Side-chain edits in a nanobody against an FeS cluster biogenesis protein

The target was an FeS cluster biogenesis domain-containing protein from Bacillaceae: MDLTITDNAAGLYKKEMNLADGDALRLYVRVGGIGSGGFSAGVTKELPEGTYMTKESGGITFCISEDDEWYFDGMTIDFNQDLGEVQFTNPKIEDVTNPRGQ

The starting binder was this nanobody, numbered sequentially along its chain: QVQLQESGGGLVQPGGSLRLSCAASGFVSSIILMYWVRQAPGEGREWVSVIYLKKGKTYYADSVKGRFTIARDNVKNTLYLLMDSLKSDDTAVYYCAAIAYDPSANIFYQHWGQGTQVTVSS

Backbone model:
């Protein structure tokens, strides 16, 4: 898996979720919602059941289930301090919110 | 490339049921998941349901949980959306969609059908 989680992003999650070195988080694909036609990234302390992969960053173990791997492979997760937000960027993913049927 | 064609839309009364179908053709072995998206007049697109093909795992939007069921026939390469207890706010164009992997370009592509109209009215 080619996943980059910057020190800025890992540091943010560590602070906001009160994590210590060696703690783990799950990255997962969120679905649904009004006004959304696509997928988005979610973060939770609840770890995946079944087979998952791990990525270490900033002393935190990030866990990705096999079903979610397609979304996170090739992704950069960064915290933009100027905007105060986490950014999820993956050039291997087309924008899934735009239909092609017209 | 993958091609998707929806069918089964129509006019139904509130509380009624409908089954949408989506036939997949072309390079269907590259599909990793299939899903339904709907768009009501004057609104953005809304996720409805997704099925991951490898393990058959399914997910639903909160607005349709308990009422809609996504299913796939792997032999026919056909995706279904079984809709029960339909409400007027389920009125929308329903699009079948898929995410497929192109190993030569190392890219995940989305493919969408043309849509099928579902109208729920008395």
């Amino acid at each position: 898996m080619d996943l980059t989680i910057t020190d800025n992003a890992a540091g943010l999650y560590k602070k906001e979720m009160n994590l210590a070195d060696g703690d783990a988080l799950r990255l997962y694909v969120r679905v649904g919602g009004i006004g959304s036609g696509g997928f988005s990234a979610g973060v939770t302390k609840e770890l995946p059941e079944g087979t998952y992969m791990t990525k270490e960053s900033g002393g935190i173990t990030f866990c990705i289930s096999e079903d979610d791997e397609w979304y996170f492979d090739g992704m950069t997760i960064d915290f933009n301090q100027d905007l105060g937000e986490v950014q999820f960027t993956n050039p291997k993913i087309e924008d899934v919110t735009n239909p092609r049927g017209q | 490339q993958v091609q998707l064609q929806e069918s089964g839309g129509g006019l139904v009364q509130p509380g009624g049921s409908l089954r949408l179908s989506c036939a997949a053709s072309g390079f269907v072995s590259s599909i990793i998941l299939m899903y339904w998206v709907r768009q009501a007049p004057g609104e953005g697109r809304e996720w409805v349901s997704v099925i991951y093909l490898k393990k058959g795992k399914t997910y639903y939007a909160d607005s349709v949980k308990g009422r809609f069921t996504i299913a796939r026939d792997n032999v026919k390469n056909t995706l279904y959306l079984l809709m029960d207890s339909l409400k007027s706010d389920d009125t929308a164009v329903y699009y079948c969609a898929a995410i497929a992997y192109d190993p030569s370009a190392n890219i995940f592509y989305q493919h969408w059908g043309q849509g099928t109209q579902v109208t729920v009215s008395s």

Every structure and outcome below reflects a computed view of the interface, and none was measured in a laboratory.

All told, the p.Lys57Tyr variant was predicted to bind about as well as its parent, the best design so far, which here was the starting nanobody. Lys57 in CDR2 had only grazed target Asp67, whereas tyrosine rested against it. The closer contact brought no clear benefit, and the edit was not kept.

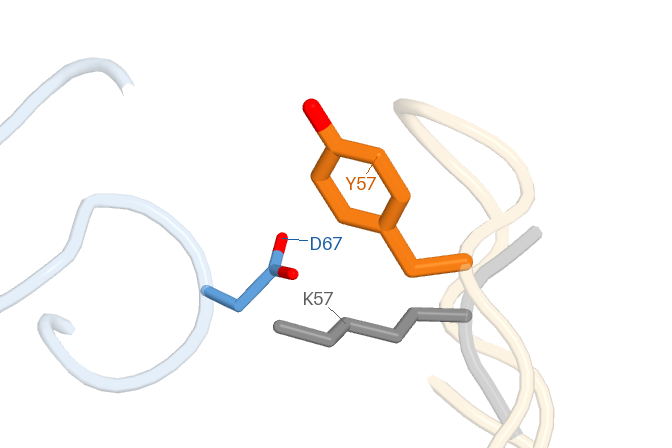
The p.Lys57Tyr edit beside target Asp67, with the old side chain in gray, the new one in orange and the target in blue. In every panel, a dashed line is a polar contact in that particular model; the discussion ignores those that don't recur across predictions.

The p.Lys54His variant was predicted to be on par with the parent. Lys54 in CDR2 had formed a salt bridge with target Glu66, which the shorter, mostly neutral histidine hardly reached. That bridge seemed to contribute little, as is common when water competes for the charged groups. Lys54 stayed.

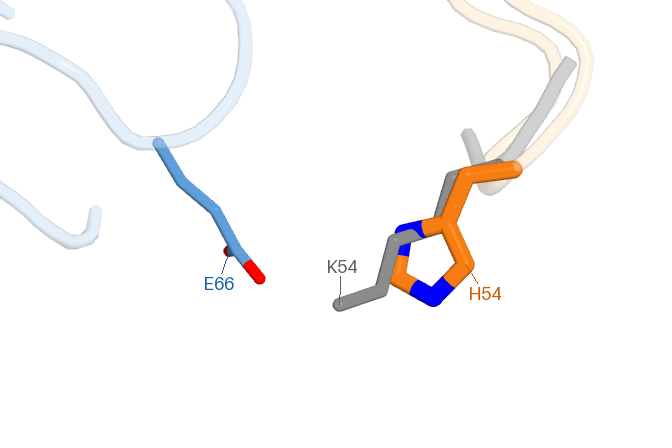
The p.Lys54His edit beside target Glu66.

When p.Tyr52Asn and p.Phe108Gly were applied together, predicted binding went down. Tyr52 in CDR2 had leaned on target Asp67, while Phe108 in CDR3 had lain against target Trp70 and Ile93 and shared a backbone hydrogen bond with target Lys92. The variant could not be placed reliably on the target and was dropped. Both edits removed an aromatic ring, so their effects could not be separated.

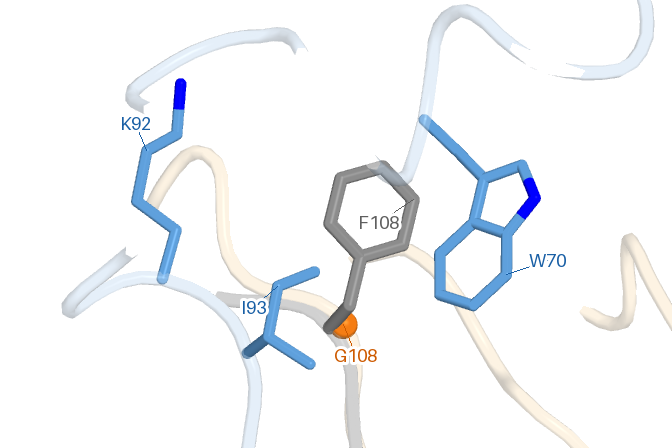
The p.Phe108Gly edit near target Trp70, Lys92 and Ile93, with the variant overlaid on the parent's pose.

The p.Phe108Glu variant was set against the parent, and its computed binding was inferior. Its position on the target was too uncertain to yield new contacts. The old ones suggested an explanation: glutamate put a charge where a nonpolar ring had met target Trp70 and Ile93, and burying an unpaired charge is costly. Phe108 was retained.

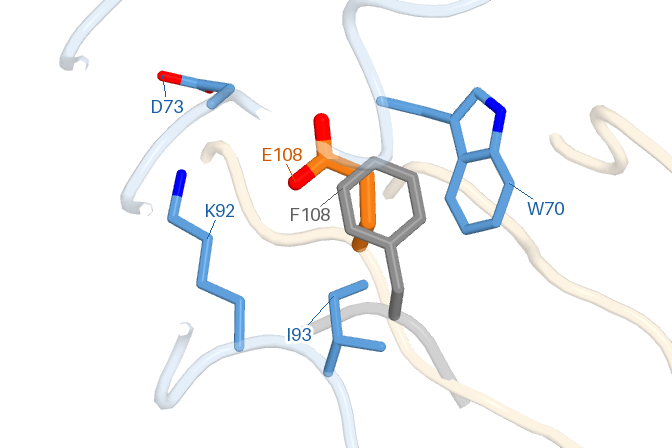
The p.Phe108Glu edit with target Trp70, Asp73, Lys92 and Ile93.

For the p.Lys57Asn variant, the predicted affinity improved. Where lysine had skimmed target Asp67, asparagine settled against it and formed a hydrogen bond, and binder Lys55 also drew closer to target Glu66. Since tyrosine had added contact here without a gain, the benefit plausibly came from a short amide well placed to donate a hydrogen bond. This variant became the parent.

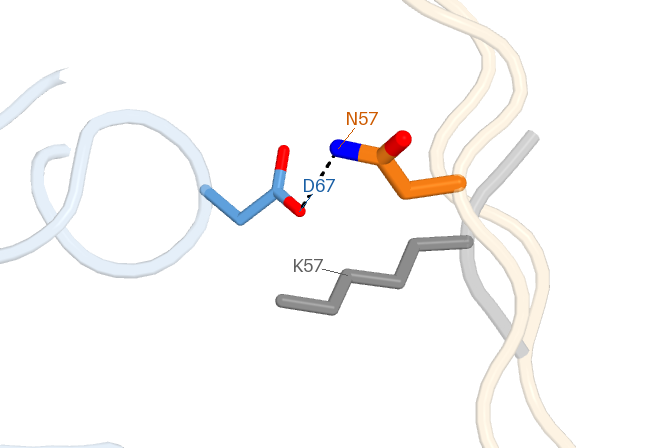
The p.Lys57Asn edit beside target Asp67.

Swapped into the parent, p.Tyr35Asp impaired modelled binding. Tyr35 in CDR1 had pressed against target Phe39, but aspartate only brushed Phe39 and Val31. The backbone hydrogen bond from binder Arg45 to target Ser36 also disappeared, as did the contacts of binder Glu46 with target Ile34 and binder Phe108 with target Ile93. A small, charged side chain probably left this nonpolar patch poorly covered. The edit was discarded.

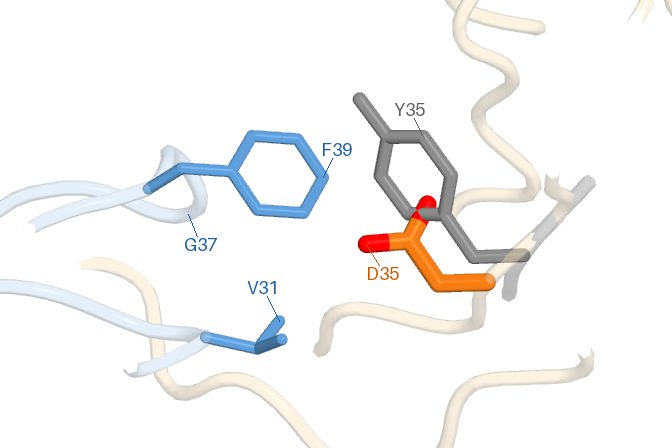
The p.Tyr35Asp edit with target Val31, Gly37 and Phe39.

All told, p.Phe108Glu, now tried in the parent carrying Asn57, was predicted to bind far more weakly. In this parent, Phe108 had touched target Trp70 and Ile93 while its backbone paired with those of target Lys92 and Glu94. Again no dependable arrangement emerged for the variant, which supported the idea that an acid suited this hydrophobic site poorly. The parent was unchanged.

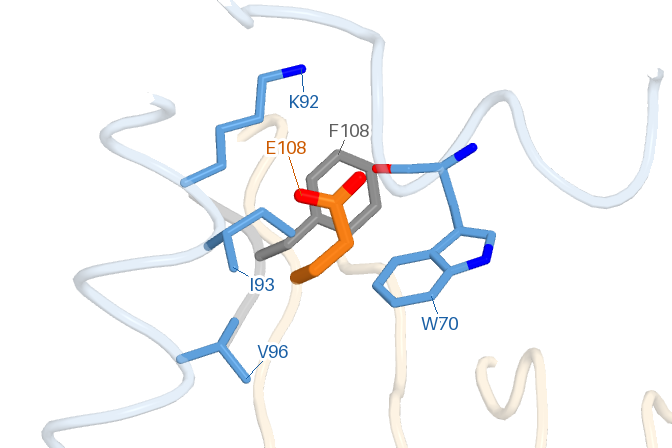
The p.Phe108Glu edit with target Trp70, Lys92, Ile93 and Val96.

The p.Leu33Trp variant was predicted to be a far looser binder than the parent. Leu33 in CDR1 had sat against target Trp70, and with tryptophan in its place the complex could not be modelled with confidence. Both residues are hydrophobic, so the likely problem was the bulk of a rigid indole in a space that fitted leucine. Leu33 stayed.

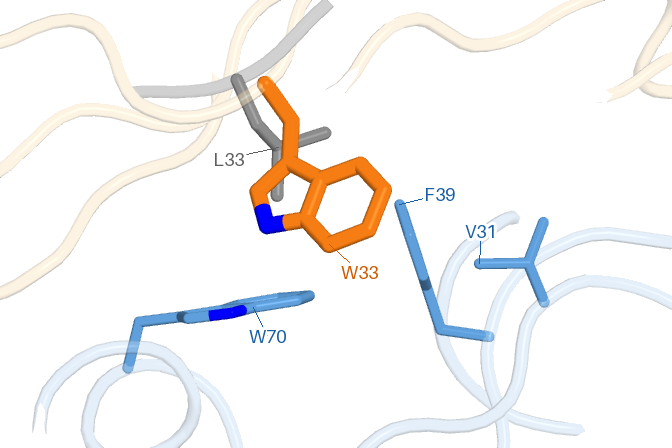
The p.Leu33Trp edit with target Val31, Phe39 and Trp70.

When p.Lys55Ser was applied, predicted binding went up. Lys55 in CDR2 had lain along target Glu66 and formed a salt bridge with it. Serine gave that up for a hydrogen bond to target Asp67, already the partner of binder Asn57. A short hydrogen bond donor may have been cheaper to hold in place than a long, flexible lysine, even on an acidic surface. The variant became the parent.

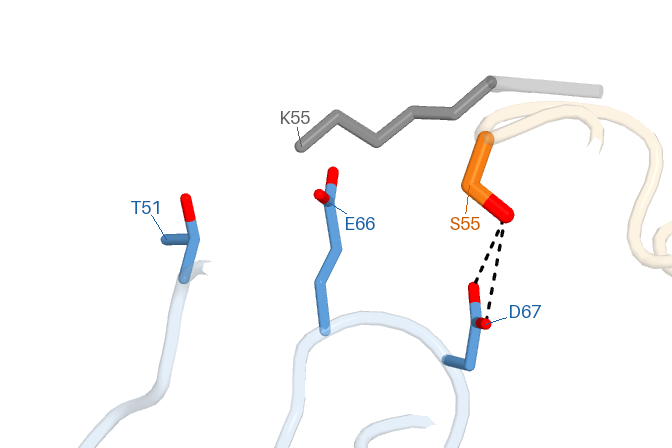
The p.Lys55Ser edit with target Thr51, Glu66 and Asp67.

The variant combining p.Asn106Arg and p.His111Asp was set against the parent, and its computed binding was essentially indistinguishable. Both positions lay in CDR3. Asn106 had rested on target Lys92, which arginine scarcely met, perhaps because like charges repel. Binder position 111 had no lasting contact with the target before or after. Neither edit was carried forward.

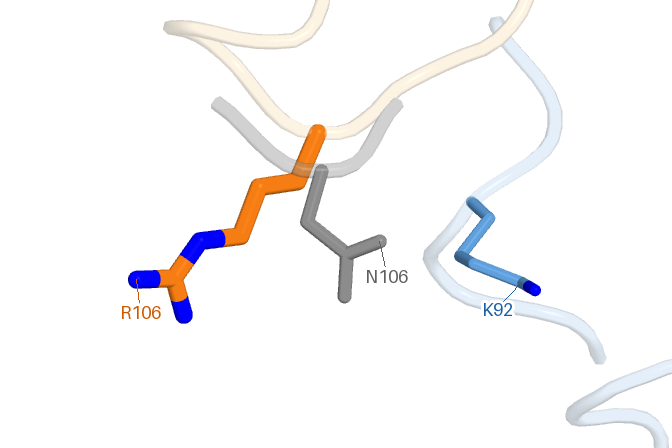
The p.Asn106Arg edit beside target Lys92.

For the p.Tyr52His variant, the predicted affinity held steady. Histidine kept the contact that tyrosine had made with target Asp67, so a smaller ring appeared sufficient. Target Arg100 gained a contact with binder Tyr109 and a backbone hydrogen bond with binder Trp112, without any evident advantage. Tyr52 remained.

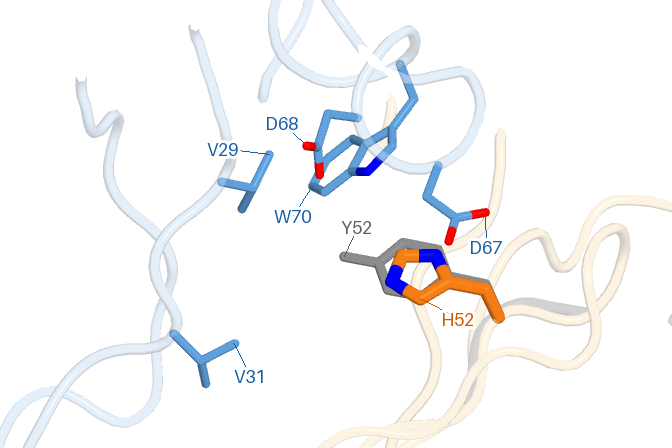
The p.Tyr52His edit with target Asp67, Asp68 and Trp70.

Swapped into the parent, p.Tyr109Thr left modelled binding about the same. Tyr109 in CDR3 had leaned on target Glu94, and the smaller threonine only just reached it. Unlike its neighbor Phe108, this aromatic residue seemed to bear little of the load. The edit was not kept.

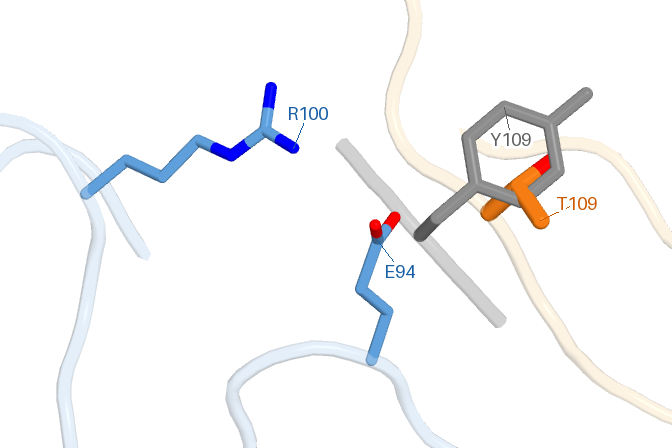
The p.Tyr109Thr edit with target Glu94 and Arg100.

All told, the p.Tyr52Arg variant was expected to bind much as the parent did. Arginine preserved the contact with target Asp67 and added a salt bridge to Asp68. Target Arg100 also paired with binder Asp102 and met binder Tyr109 and His111, while binder Tyr59 lost its hydrogen bond to target Asp67. The contacts did not explain why these additions brought no net gain. The parent stood.

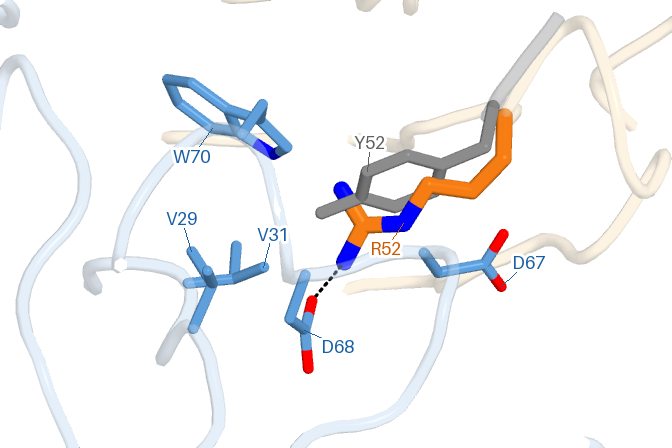
The p.Tyr52Arg edit with target Asp67, Asp68 and Trp70.

The variant carrying p.Ile32Pro and p.Ile107Lys was predicted to be a tighter binder than the parent. Proline in CDR1 touched target Trp70, as isoleucine had. In CDR3, Ile107 had simply rested against target Glu94, whereas lysine lay along target Lys92 and Glu94 and formed salt bridges with Glu94 and Asp95.

Nearby, binder Leu33 gained contact with target Phe39 and binder Ile99 with target Val96, while binder Tyr109 shifted from target Glu94 to Asp95. The hydrogen bonds from binder Tyr59 to target Asp67 and from the binder's Phe108 backbone to target Glu94 were lost. Charge pairing was a plausible source of the gain, but neither edit was tested alone. Both passed into the new parent.

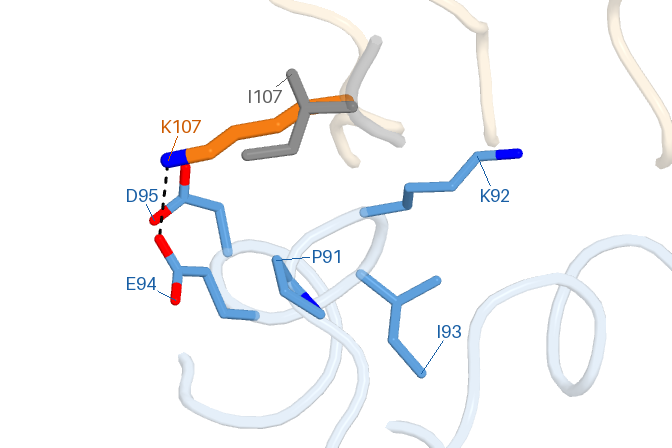
The p.Ile107Lys edit with target Lys92, Glu94 and Asp95.

When p.Ile99Tyr was applied, predicted binding fell sharply. Ile99 in CDR3 had fitted against target Phe39, Trp70 and Val96. Tyrosine kept Phe39 and Trp70, lost Val96 and hydrogen bonded to the backbone of target Glu94. Binder residues 107 to 109 picked up other contacts, but Lys107 lost its salt bridges and Phe108 no longer nestled against target Lys92. The larger ring probably pushed the loop into a poorer arrangement, and the edit was discarded.

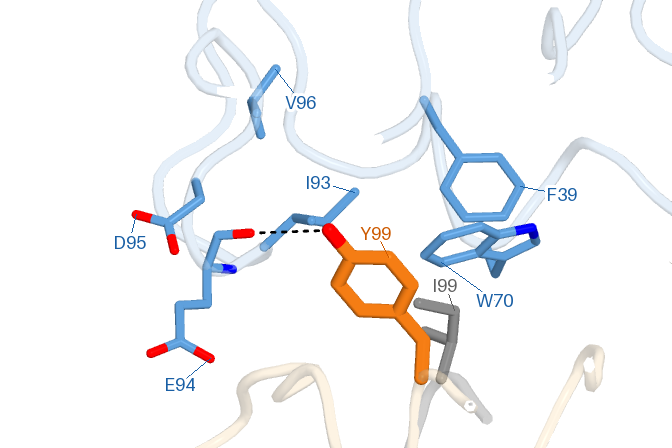
The p.Ile99Tyr edit with target Phe39, Trp70, Glu94 and Val96.

The variant with p.Ser55Thr and p.Lys107Val was set against the parent, and its computed binding was inferior. Threonine kept the hydrogen bond to target Asp67 and added contact with Glu66 and Asp67. Valine still touched target Lys92 and Glu94 but could form no salt bridges. Other CDR3 contacts came and went: binder Asp102 paired with target Arg100, for example, and binder Ile99 left target Val96. The missing positive charge was the likelier cause, although it was not isolated. Neither edit was kept.

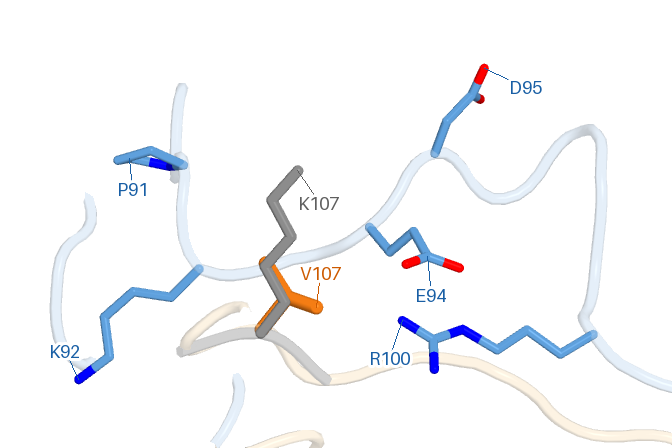
The p.Lys107Val edit with target Lys92, Glu94, Asp95 and Arg100.

For the p.Phe108Pro variant, the predicted affinity declined. Proline still met target Trp70 and Ile93 but lost both the contact and the backbone hydrogen bond with target Lys92. Binder Tyr101 reached target Trp70, while binder Lys107 lost its bridge to target Glu94 and binder Tyr109 left target Asp95. Proline lacks an amide hydrogen and restricts the backbone, which probably disturbed the pairing between the chains. Phe108 stayed.

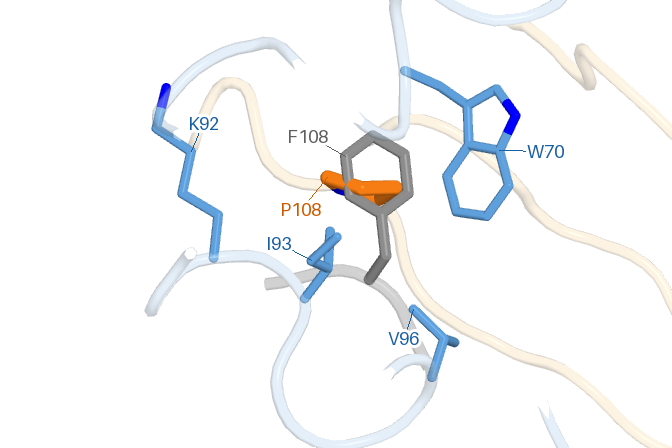
The p.Phe108Pro edit with target Trp70, Lys92, Ile93 and Val96.

The best design overall carried p.Ile32Pro, p.Lys55Ser, p.Lys57Asn and p.Ile107Lys. It was predicted to bind far better than the starting nanobody, and its interface was modelled with moderate confidence.

Its sequence was: QVQLQESGGGLVQPGGSLRLSCAASGFVSSIPLMYWVRQAPGEGREWVSVIYLKSGNTYYADSVKGRFTIARDNVKNTLYLLMDSLKSDDTAVYYCAAIAYDPSANKFYQHWGQGTQVTVSS

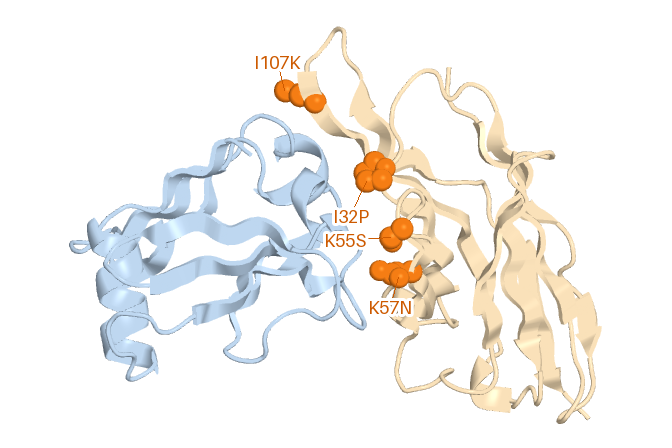
The whole final complex, with the target in pale blue, the binder in pale orange and the side chains that differ from the start as orange spheres.

Against this target, the predictions favored a closely fitted hydrophobic center, with binder Leu33, Tyr35, Ile99 and Phe108 covering the surface formed by target Phe39, Trp70, Ile93 and Val96. Position 108 fared best with an aromatic ring and a backbone able to hydrogen bond to target Lys92.

Around that center, they favored short hydrogen bond donors at binder positions 55 and 57, facing target Asp67. They also favored lysine at binder position 107, facing target Glu94 and Asp95, though this was seen only alongside binder Pro32. Binder positions 52, 54 and 109 tolerated the single edits tried without benefiting from them.

The predictions disfavored acids at binder positions 35 and 108, proline at 108, and bulky rings in place of Leu33 or Ile99. An added salt bridge or hydrogen bond did not guarantee a gain, and the variants that came out ahead all left those central side chains in place.